Side-chain swaps in a nanobody against a RelE/ParE family toxin

The target was a type II toxin-antitoxin system RelE/ParE family toxin from Negativicutes: MPSIRQRKKYTVNITPRAEADLERLTDWWLFEKQNPSIAEKIHNSFWDKAITLQDRAQLYRIPWDTHPELADLDYHLFTFNPKFHAVMLYRIDEVINTVHIQFVCDSRENNILSEMIEEAKKTKILKL

The starting nanobody, numbered sequentially along its chain like the target, was: EVQLVESGGGLVQAGGSLRLSCVASGINFDLIFMAWYRQPPGNERDWVATILNTRTLAADSVKGRFTVSRDNAKNTLYLQMNSLEPEDTATYYCWDAQRKIWGQGTLVTVSS

Folding the sequences together gives this model.
Amino acid sequence: MPSIRQRKKYTVNITPRAEADLERLTDWWLFEKQNPSIAEKIHNSFWDKAITLQDRAQLYRIPWDTHPELADLDYHLFTFNPKFHAVMLYRIDEVINTVHIQFVCDSRENNILSEMIEEAKKTKILKL
Amino acid sequence: EVQLVESGGGLVQAGGSLRLSCVASGINFDLIFMAWYRQPPGNERDWVATILNTRTLAADSVKGRFTVSRDNAKNTLYLQMNSLEPEDTATYYCWDAQRKIWGQGTLVTVSS
Repeated sequence: MPSIRQRKKYTVNITPRAEADLERLTDWWLFEKQNPSIAEKIHNSFWDKAITLQDRAQLYRIPWDTHPELADLDYHLFTFNPKFHAVMLYRIDEVINTVHIQFVCDSRENNILSEMIEEAKKTKILKL
Repeated sequence: EVQLVESGGGLVQAGGSLRLSCVASGINFDLIFMAWYRQPPGNERDWVATILNTRTLAADSVKGRFTVSRDNAKNTLYLQMNSLEPEDTATYYCWDAQRKIWGQGTLVTVSS
């Protein structure tokens, strides 16, 4: 029987921006599409998948092939609901053993991803 | 174990008002993502209104007449129903979207 390796445990932090992003995405389904069932699925899958980052954050991919600018900024891109193209962008801070979920979007929204990349560059520059 | 219990249903004449309550019981409550549904006799369960954090949305059929609200100190979700019509007759259910649990329902009958 292969031994089960102990996984590194992280604190998961949801930034105010990521909370607002999630609300914007679920609001679109709730208000624009008037589909509370889909809004519920996106909301619930976000929280269900976010908790897995406590011990699985190192396993999800860094998007070198599709989003090299995010990869250069050390972001992981995690699709938490593939059916609705819902993704979260997070970084691992190994000094304080914390995962920061920084952004949430629909992966098809290229203008939103570009905005998020520019904001991420500002955050990295100011980080000490 | 989490339970939802609706109350406040009953018989009311058209044009009247009712306030439904949904009390959540169990350990470690917040009522972040909650909804009201209704099931008219012989029909499927229909969405009525949703509250997510501080924001609310009601179905077009009840917009302006029904208001959802929440009191986290009492672990209670409310549905204020005004200007009731016979078409509002249904069993009303509370739904906790995060925990995926339904209440048992409370019957509202609106007479002409």

All structures and outcomes here were computed rather than measured, with each effect read from a comparison of predicted interfaces.

1. We begin with L52->H/L57->E, both in the binder's CDR2. L52 only grazed the target's T26 and H43, while L57 lay against its L30 and F31. The variant ranked lower than the starting design. It could not be placed reliably on the target, but a charged glutamate would plausibly be a poor partner for those two hydrophobic side chains.

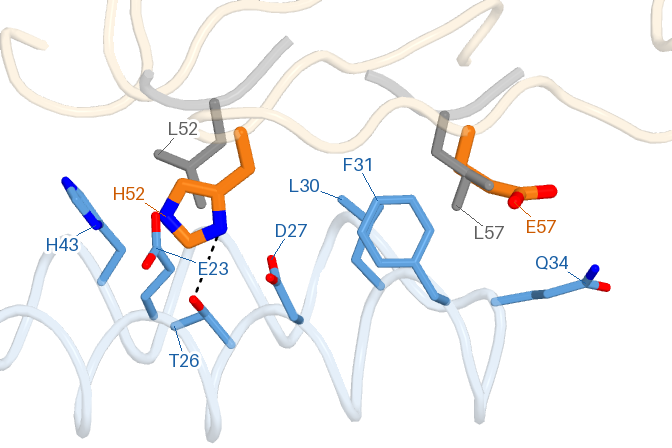
L52->H/L57->E near target E23, T26, D27, L30, F31 and H43, with old side chains in gray, new ones in orange and target residues in blue. Only one of the repeated predictions is pictured each time, with dashes for its possible hydrogen bonds; the text goes by what most predictions agree on, which may be fewer bonds.

2. The next variant was F33->L/L52->F/L57->T. F33, in CDR1, rested on the target's A39, E40 and H43, and the two leucines sat as before. Predicted binding was weaker, and the binder's placement was uncertain. Smaller side chains at 33 and 57 may have covered less of the target, though the three swaps could not be separated.

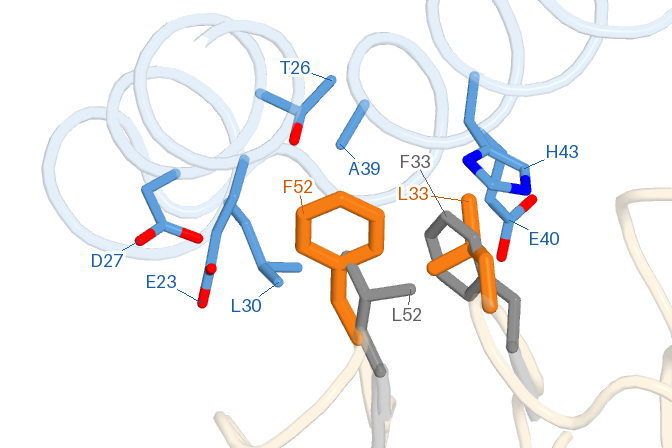
L52->F and F33->L with target T26, D27, L30, A39, E40 and H43.

3. F33->Y, on its own, added a hydroxyl to the ring that met the target's A39, E40 and H43. This was computed to be unfavorable. No dependable complex emerged, so the contacts offered no explanation for the cost of so small a change.

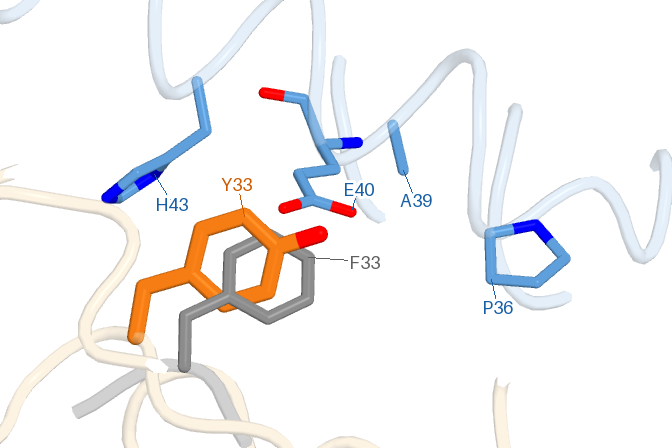
F33->Y beside target P36, A39, E40 and H43.

4. L57->K replaced only the leucine that lay against the target's L30 and F31. The variant was predicted to bind worse and had no well-defined position on the target. With the swap isolated, a reasonable inference was that this hydrophobic patch suited leucine better than a flexible, charged side chain.

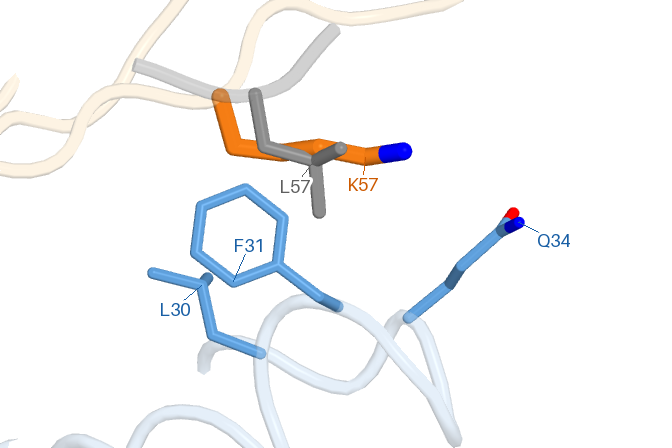
L57->K facing target L30, F31 and Q34.

5. In CDR3, W95->D removed a tryptophan that both leaned on the target's E40 and hydrogen-bonded to it. The design ranked lower. Its binding mode was unresolved, but the chemistry suggested a cause: aspartate lacks the indole's hydrogen-bond donor and would bring a negative charge up to another.

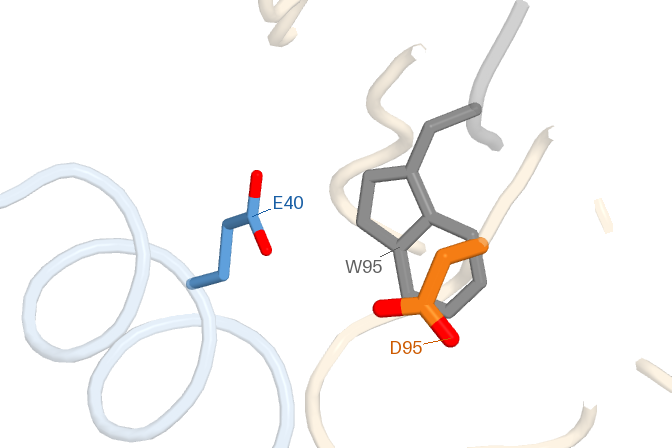
W95->D next to target E40.

6. F33->W/L57->P enlarged the ring over the target's A39, E40 and H43 and put proline in place of the leucine on its L30 and F31. The ranking was essentially unchanged, and the starting design remained the running best. Because the modelled complex was unreliable, the tie said little about whether either residue fitted.

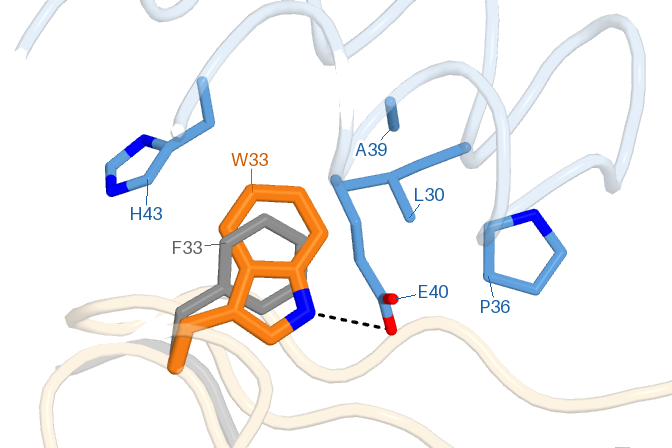
F33->W among target L30, P36, A39, E40 and H43.

7. L52->K changed the CDR2 leucine that made only glancing contact with the target's T26 and H43. Predicted binding was far stronger, and this became the running best. K52 formed a salt bridge with the target's D27, hydrogen-bonded to T26 and lay along L30. Elsewhere, binder N53 gained a hydrogen bond to target E23, binder L57 reached target Q34, and binder K100 met target N44. Lysine probably suited this spot because its hydrocarbon stem could cover a hydrophobic neighbor while its charged tip reached polar partners on the helix.

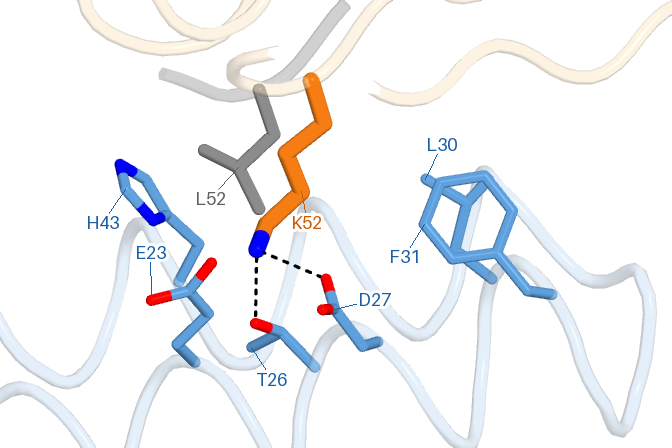
L52->K with target E23, T26, D27, L30, F31 and H43.

8. With K52 carried forward, the next variant was F33->I/T50->N/R55->K. F33 still met the target's A39, E40 and H43. In CDR2, T50 touched target L30, and R55 paired with target D27 while resting on F31. The combination ranked far lower, with no trustworthy placement. Losing the aromatic ring, making position 50 more polar or shortening the basic side chain could each have contributed.

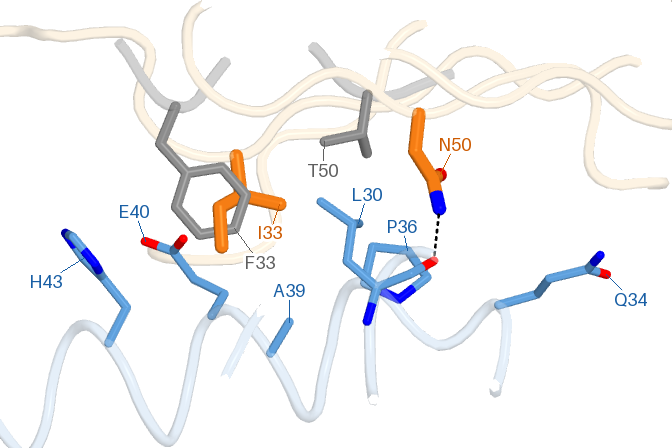
F33->I and T50->N near target L30, Q34, P36, A39, E40 and H43.

9. T50->L/K100->H altered the threonine on the target's L30 and a CDR3 lysine that lay against its N44 and formed a salt bridge with D48. The pair was computed to be strongly unfavorable, and the model found no convincing complex. Histidine, shorter and mostly uncharged, would be unlikely to keep that salt bridge, and leucine may have been too bulky at 50.

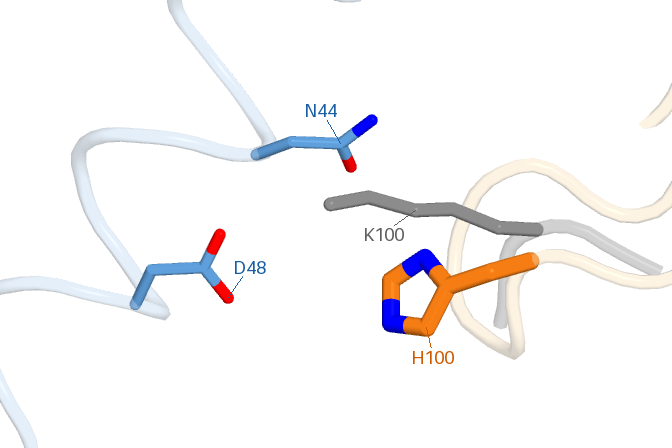
K100->H with target N44 and D48, the variant overlaid on the earlier design's pose.

10. R55->L/Q98->M/K100->E involved the arginine on the target's D27 and F31, a CDR3 glutamine that brushed its H43 and N44, and the lysine on its N44 and D48. This variant was predicted to bind far worse. Its pose was uncertain, but it had removed the positive partners of the target's aspartates at both 55 and 100, and E100 could well have been repelled by D48.

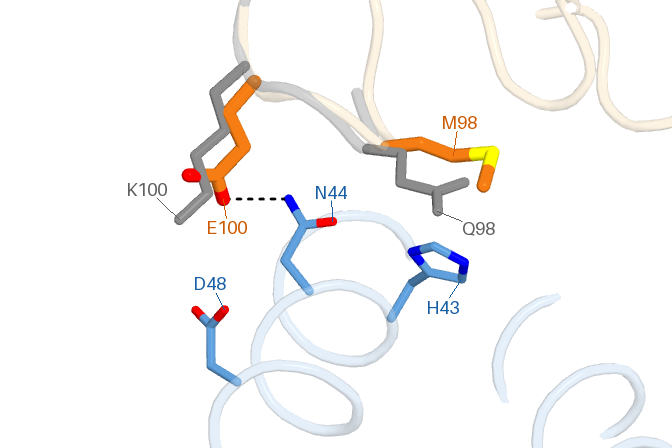
K100->E and Q98->M near target H43, N44 and D48.

11. R55->Q/K100->L put neutral side chains in place of the arginine paired with the target's D27 and the lysine paired with its D48. Predicted binding was much weaker. Here the contacts were informative: Q55 still touched target F31 and L100 still touched target N44, but both salt bridges were gone. Surface contact alone apparently could not replace charge pairing, although the share of each swap was unknown.

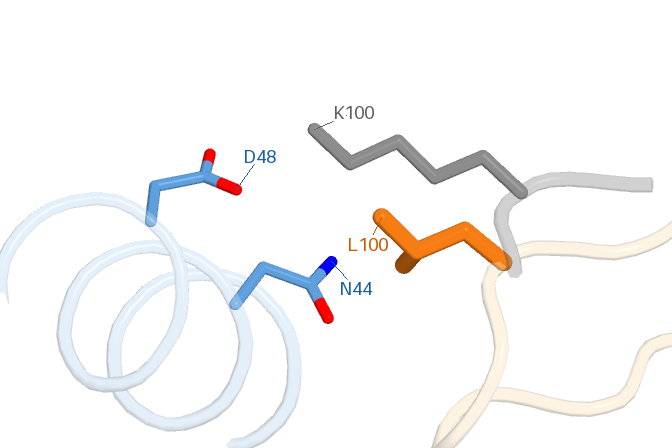
K100->L beside target N44 and D48.

12. F33->Y/N53->R changed the ring on the target's A39, E40 and H43, along with the CDR2 asparagine hydrogen-bonded to its E23. The variant ranked higher and became the running best, with both swaps kept. R53 lay along target E23 and formed a salt bridge with it, while Y33 retained only the contact with H43. Since F33->Y alone had been unfavorable in the starting design, the new charge pair was the likelier source of the gain. However, N53->R was never tested alone, and tyrosine might have behaved differently with K52 present.

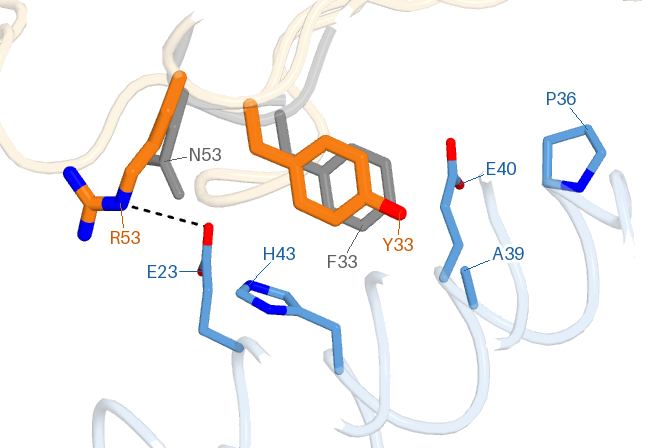
F33->Y/N53->R with target E23, P36, A39, E40 and H43.

13. Y33->H/T50->L/K100->R followed, at residues touching the target's H43, its L30, and its N44 and D48, respectively. The result was a far lower ranking. L50 spread across target L30, F31 and P36, but H33 left H43 and scarcely reached L30, and R100 hydrogen-bonded to N44 without pairing with D48. Binder K52 picked up target E23 yet lost its hydrogen bond to T26, and both K52 and L57 came off target L30. The larger leucine may have crowded its neighbors away from the helix, which would also fit variant 9.

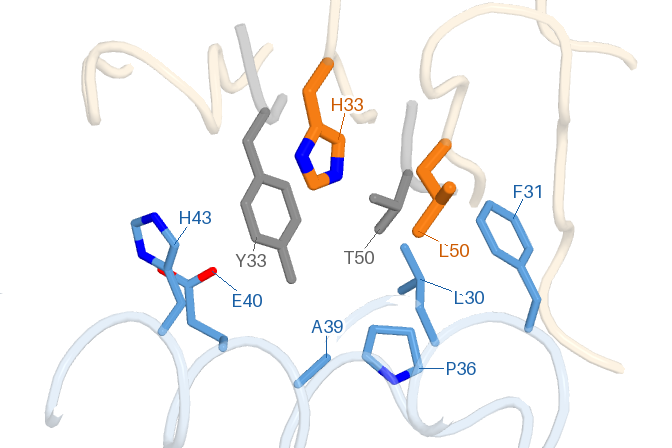
T50->L and Y33->H among target L30, F31, P36, A39, E40 and H43.

14. Next came K52->T/T56->D/K100->Q. K52 bonded to the target's T26 and D27 and lay on L30 and F31, T56 in CDR2 just skimmed target F31, and K100 held target N44 and D48. The variant was predicted to bind much worse and could not be positioned with confidence. Removing two lysines and adding an aspartate probably made it a poor match for this acidic surface.

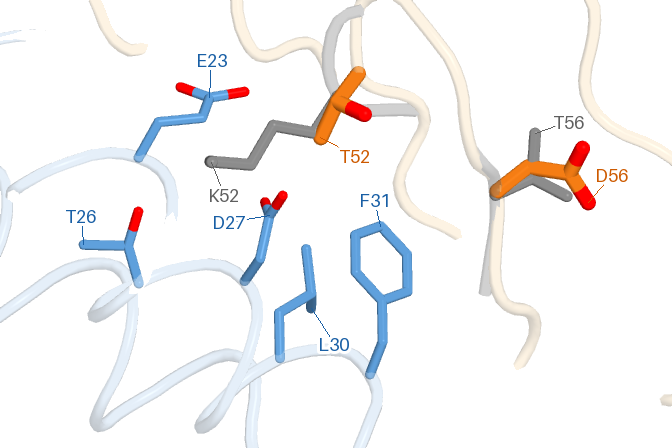
K52->T and T56->D with target E23, T26, D27, L30 and F31, the variant overlaid on the earlier design's pose.

15. T50->R/L57->I changed two neighbors of the target's L30, with L57 also reaching its F31 and Q34. These swaps were computed to be highly unfavorable, and no credible pose was found. Arginine may have been too large and polar beside L30, so extra positive charge did not seem useful everywhere. Isoleucine's different branching could also have mattered.

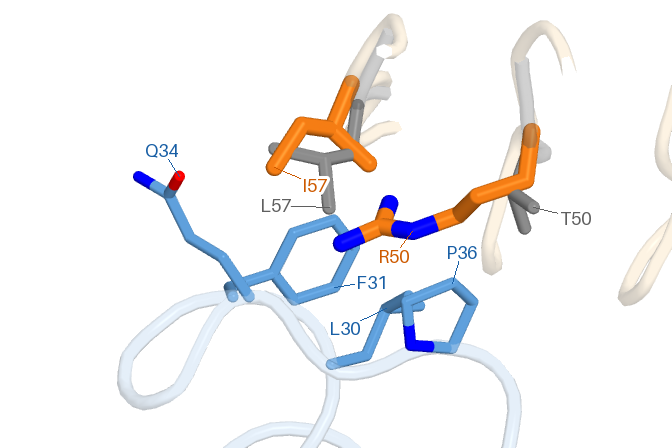
T50->R/L57->I near target L30, F31, Q34 and P36, the variant overlaid on the earlier design's pose.

16. K52->R/T56->I exchanged the lysine on the target's T26, D27, L30 and F31 for another basic residue, and replaced the threonine at the edge of target F31. Predicted binding was weaker. R52 kept the hydrogen bond, the salt bridge and the F31 contact but lost L30, while I56 remained as peripheral as threonine had been. That hinted that lysine's fit against L30 mattered alongside its charge, though an effect of I56 could not be excluded.

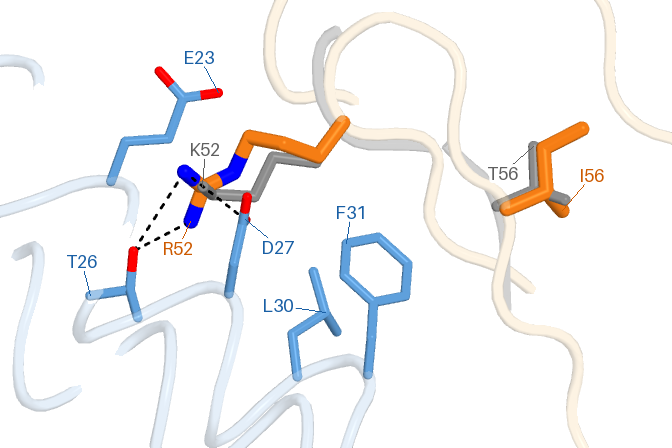
K52->R/T56->I with target E23, T26, D27, L30 and F31.

17. L57->H/W95->F/A97->N changed the leucine on the target's L30, F31 and Q34, the tryptophan hydrogen-bonded to its E40, and a CDR3 alanine resting on that same glutamate. The design ranked far lower, and its placement was doubtful. Phenylalanine could not donate the hydrogen bond, and histidine was more polar than leucine, so the loss may have had several sources.

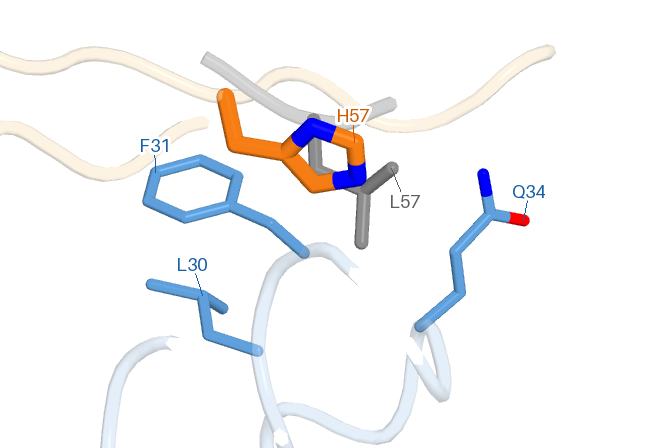
L57->H facing target L30, F31 and Q34.

18. K52->Y was a single swap of the lysine engaging the target's T26, D27, L30 and F31. It was predicted to bind worse. Y52 touched target H43 instead, and the interface rearranged. The backbone of binder L31 hydrogen-bonded to target H43, and binder Y33 bonded to target T26 and met A39. Meanwhile, binder T50, W95 and K100 lost their respective holds on target L30, E40 and N44. The new contacts apparently could not make up for these losses and the missing salt bridge to D27.

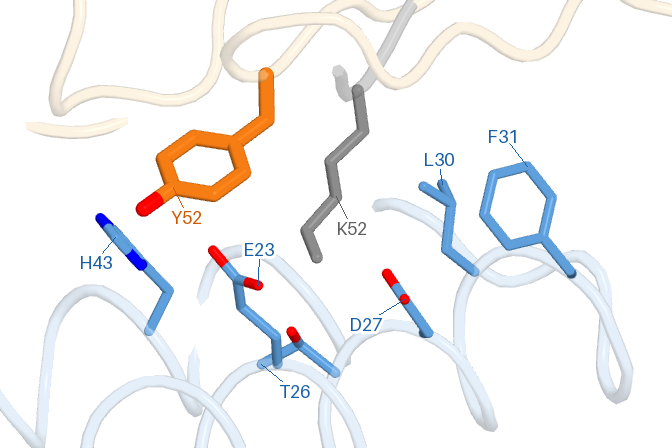
K52->Y with target E23, T26, D27, L30, F31 and H43.

19. A97->Y/Q98->S/K100->R lay entirely in CDR3, where A97 rested on the target's E40, Q98 brushed its H43, and K100 engaged its N44 and D48. The variant ranked higher and became the running best. Y97 stayed on E40, and S98 remained marginal. R100 kept the N44 contact and the D48 salt bridge, and added hydrogen bonds to the side chain and backbone of N44. Arginine's branched, donor-rich tip plausibly helped, but no swap was isolated, and the same residue had missed D48 in variant 13, so its value probably depended on its surroundings.

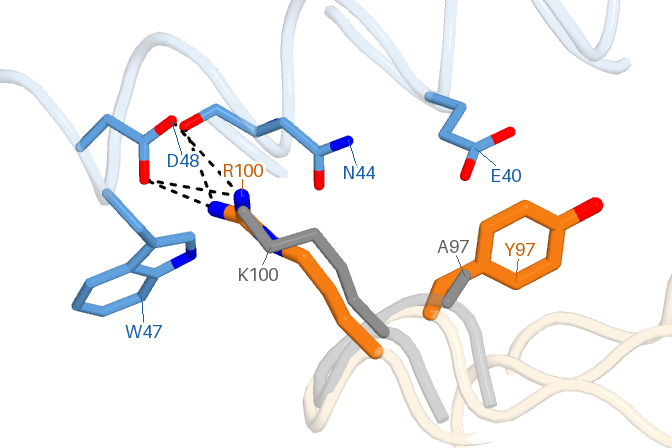
K100->R and A97->Y near target E40, N44, W47 and D48.

That design was the overall best. It carried F33->Y/L52->K/N53->R/A97->Y/Q98->S/K100->R, ranked far higher than the start and had a confidently predicted interface. Its sequence was: EVQLVESGGGLVQAGGSLRLSCVASGINFDLIYMAWYRQPPGNERDWVATIKRTRTLAADSVKGRFTVSRDNAKNTLYLQMNSLEPEDTATYYCWDYSRRIWGQGTLVTVSS

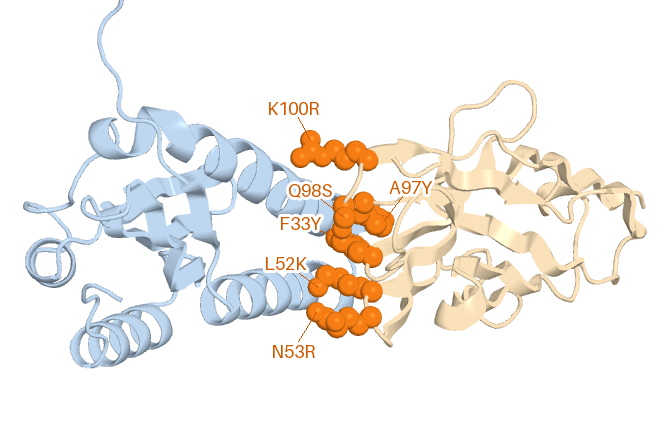
The whole final complex, with the target in pale blue, the binder in pale orange and side chains that differ from the start as orange spheres.

So what did this target want from a binder? Above all, the predictions favored long, basic side chains aimed at the acidic residues of its helices. The clearest case was lysine at binder position 52, which bonded to target D27, T26 and the backbone of E23 while lying on L30 and F31. Arginine at 53 paired with target E23, and arginine at 100 joined target N44 and D48, though both arrived with other swaps. Binder R55 ended up on target F31 without its earlier salt bridge, but every variant replacing it had ranked far lower.

Around the target's L30 and F31, the predictions favored keeping a small threonine at binder position 50 and leucine at 57. Binder W95 supplied a hydrogen-bond donor for target E40, with Y97 alongside. An aromatic ring at 33 covered target H43, and the binder's framework W47 rested on target P36.

The changes to avoid, on these predictions, were removing positive charge at 52 or 100, placing acidic residues opposite the target's own, adding bulk at 50, putting charge at 57 and giving up the donor at 95. Several of these cautions rested on combined swaps or uncertain poses, and whether any of the designs really binds remained unknown.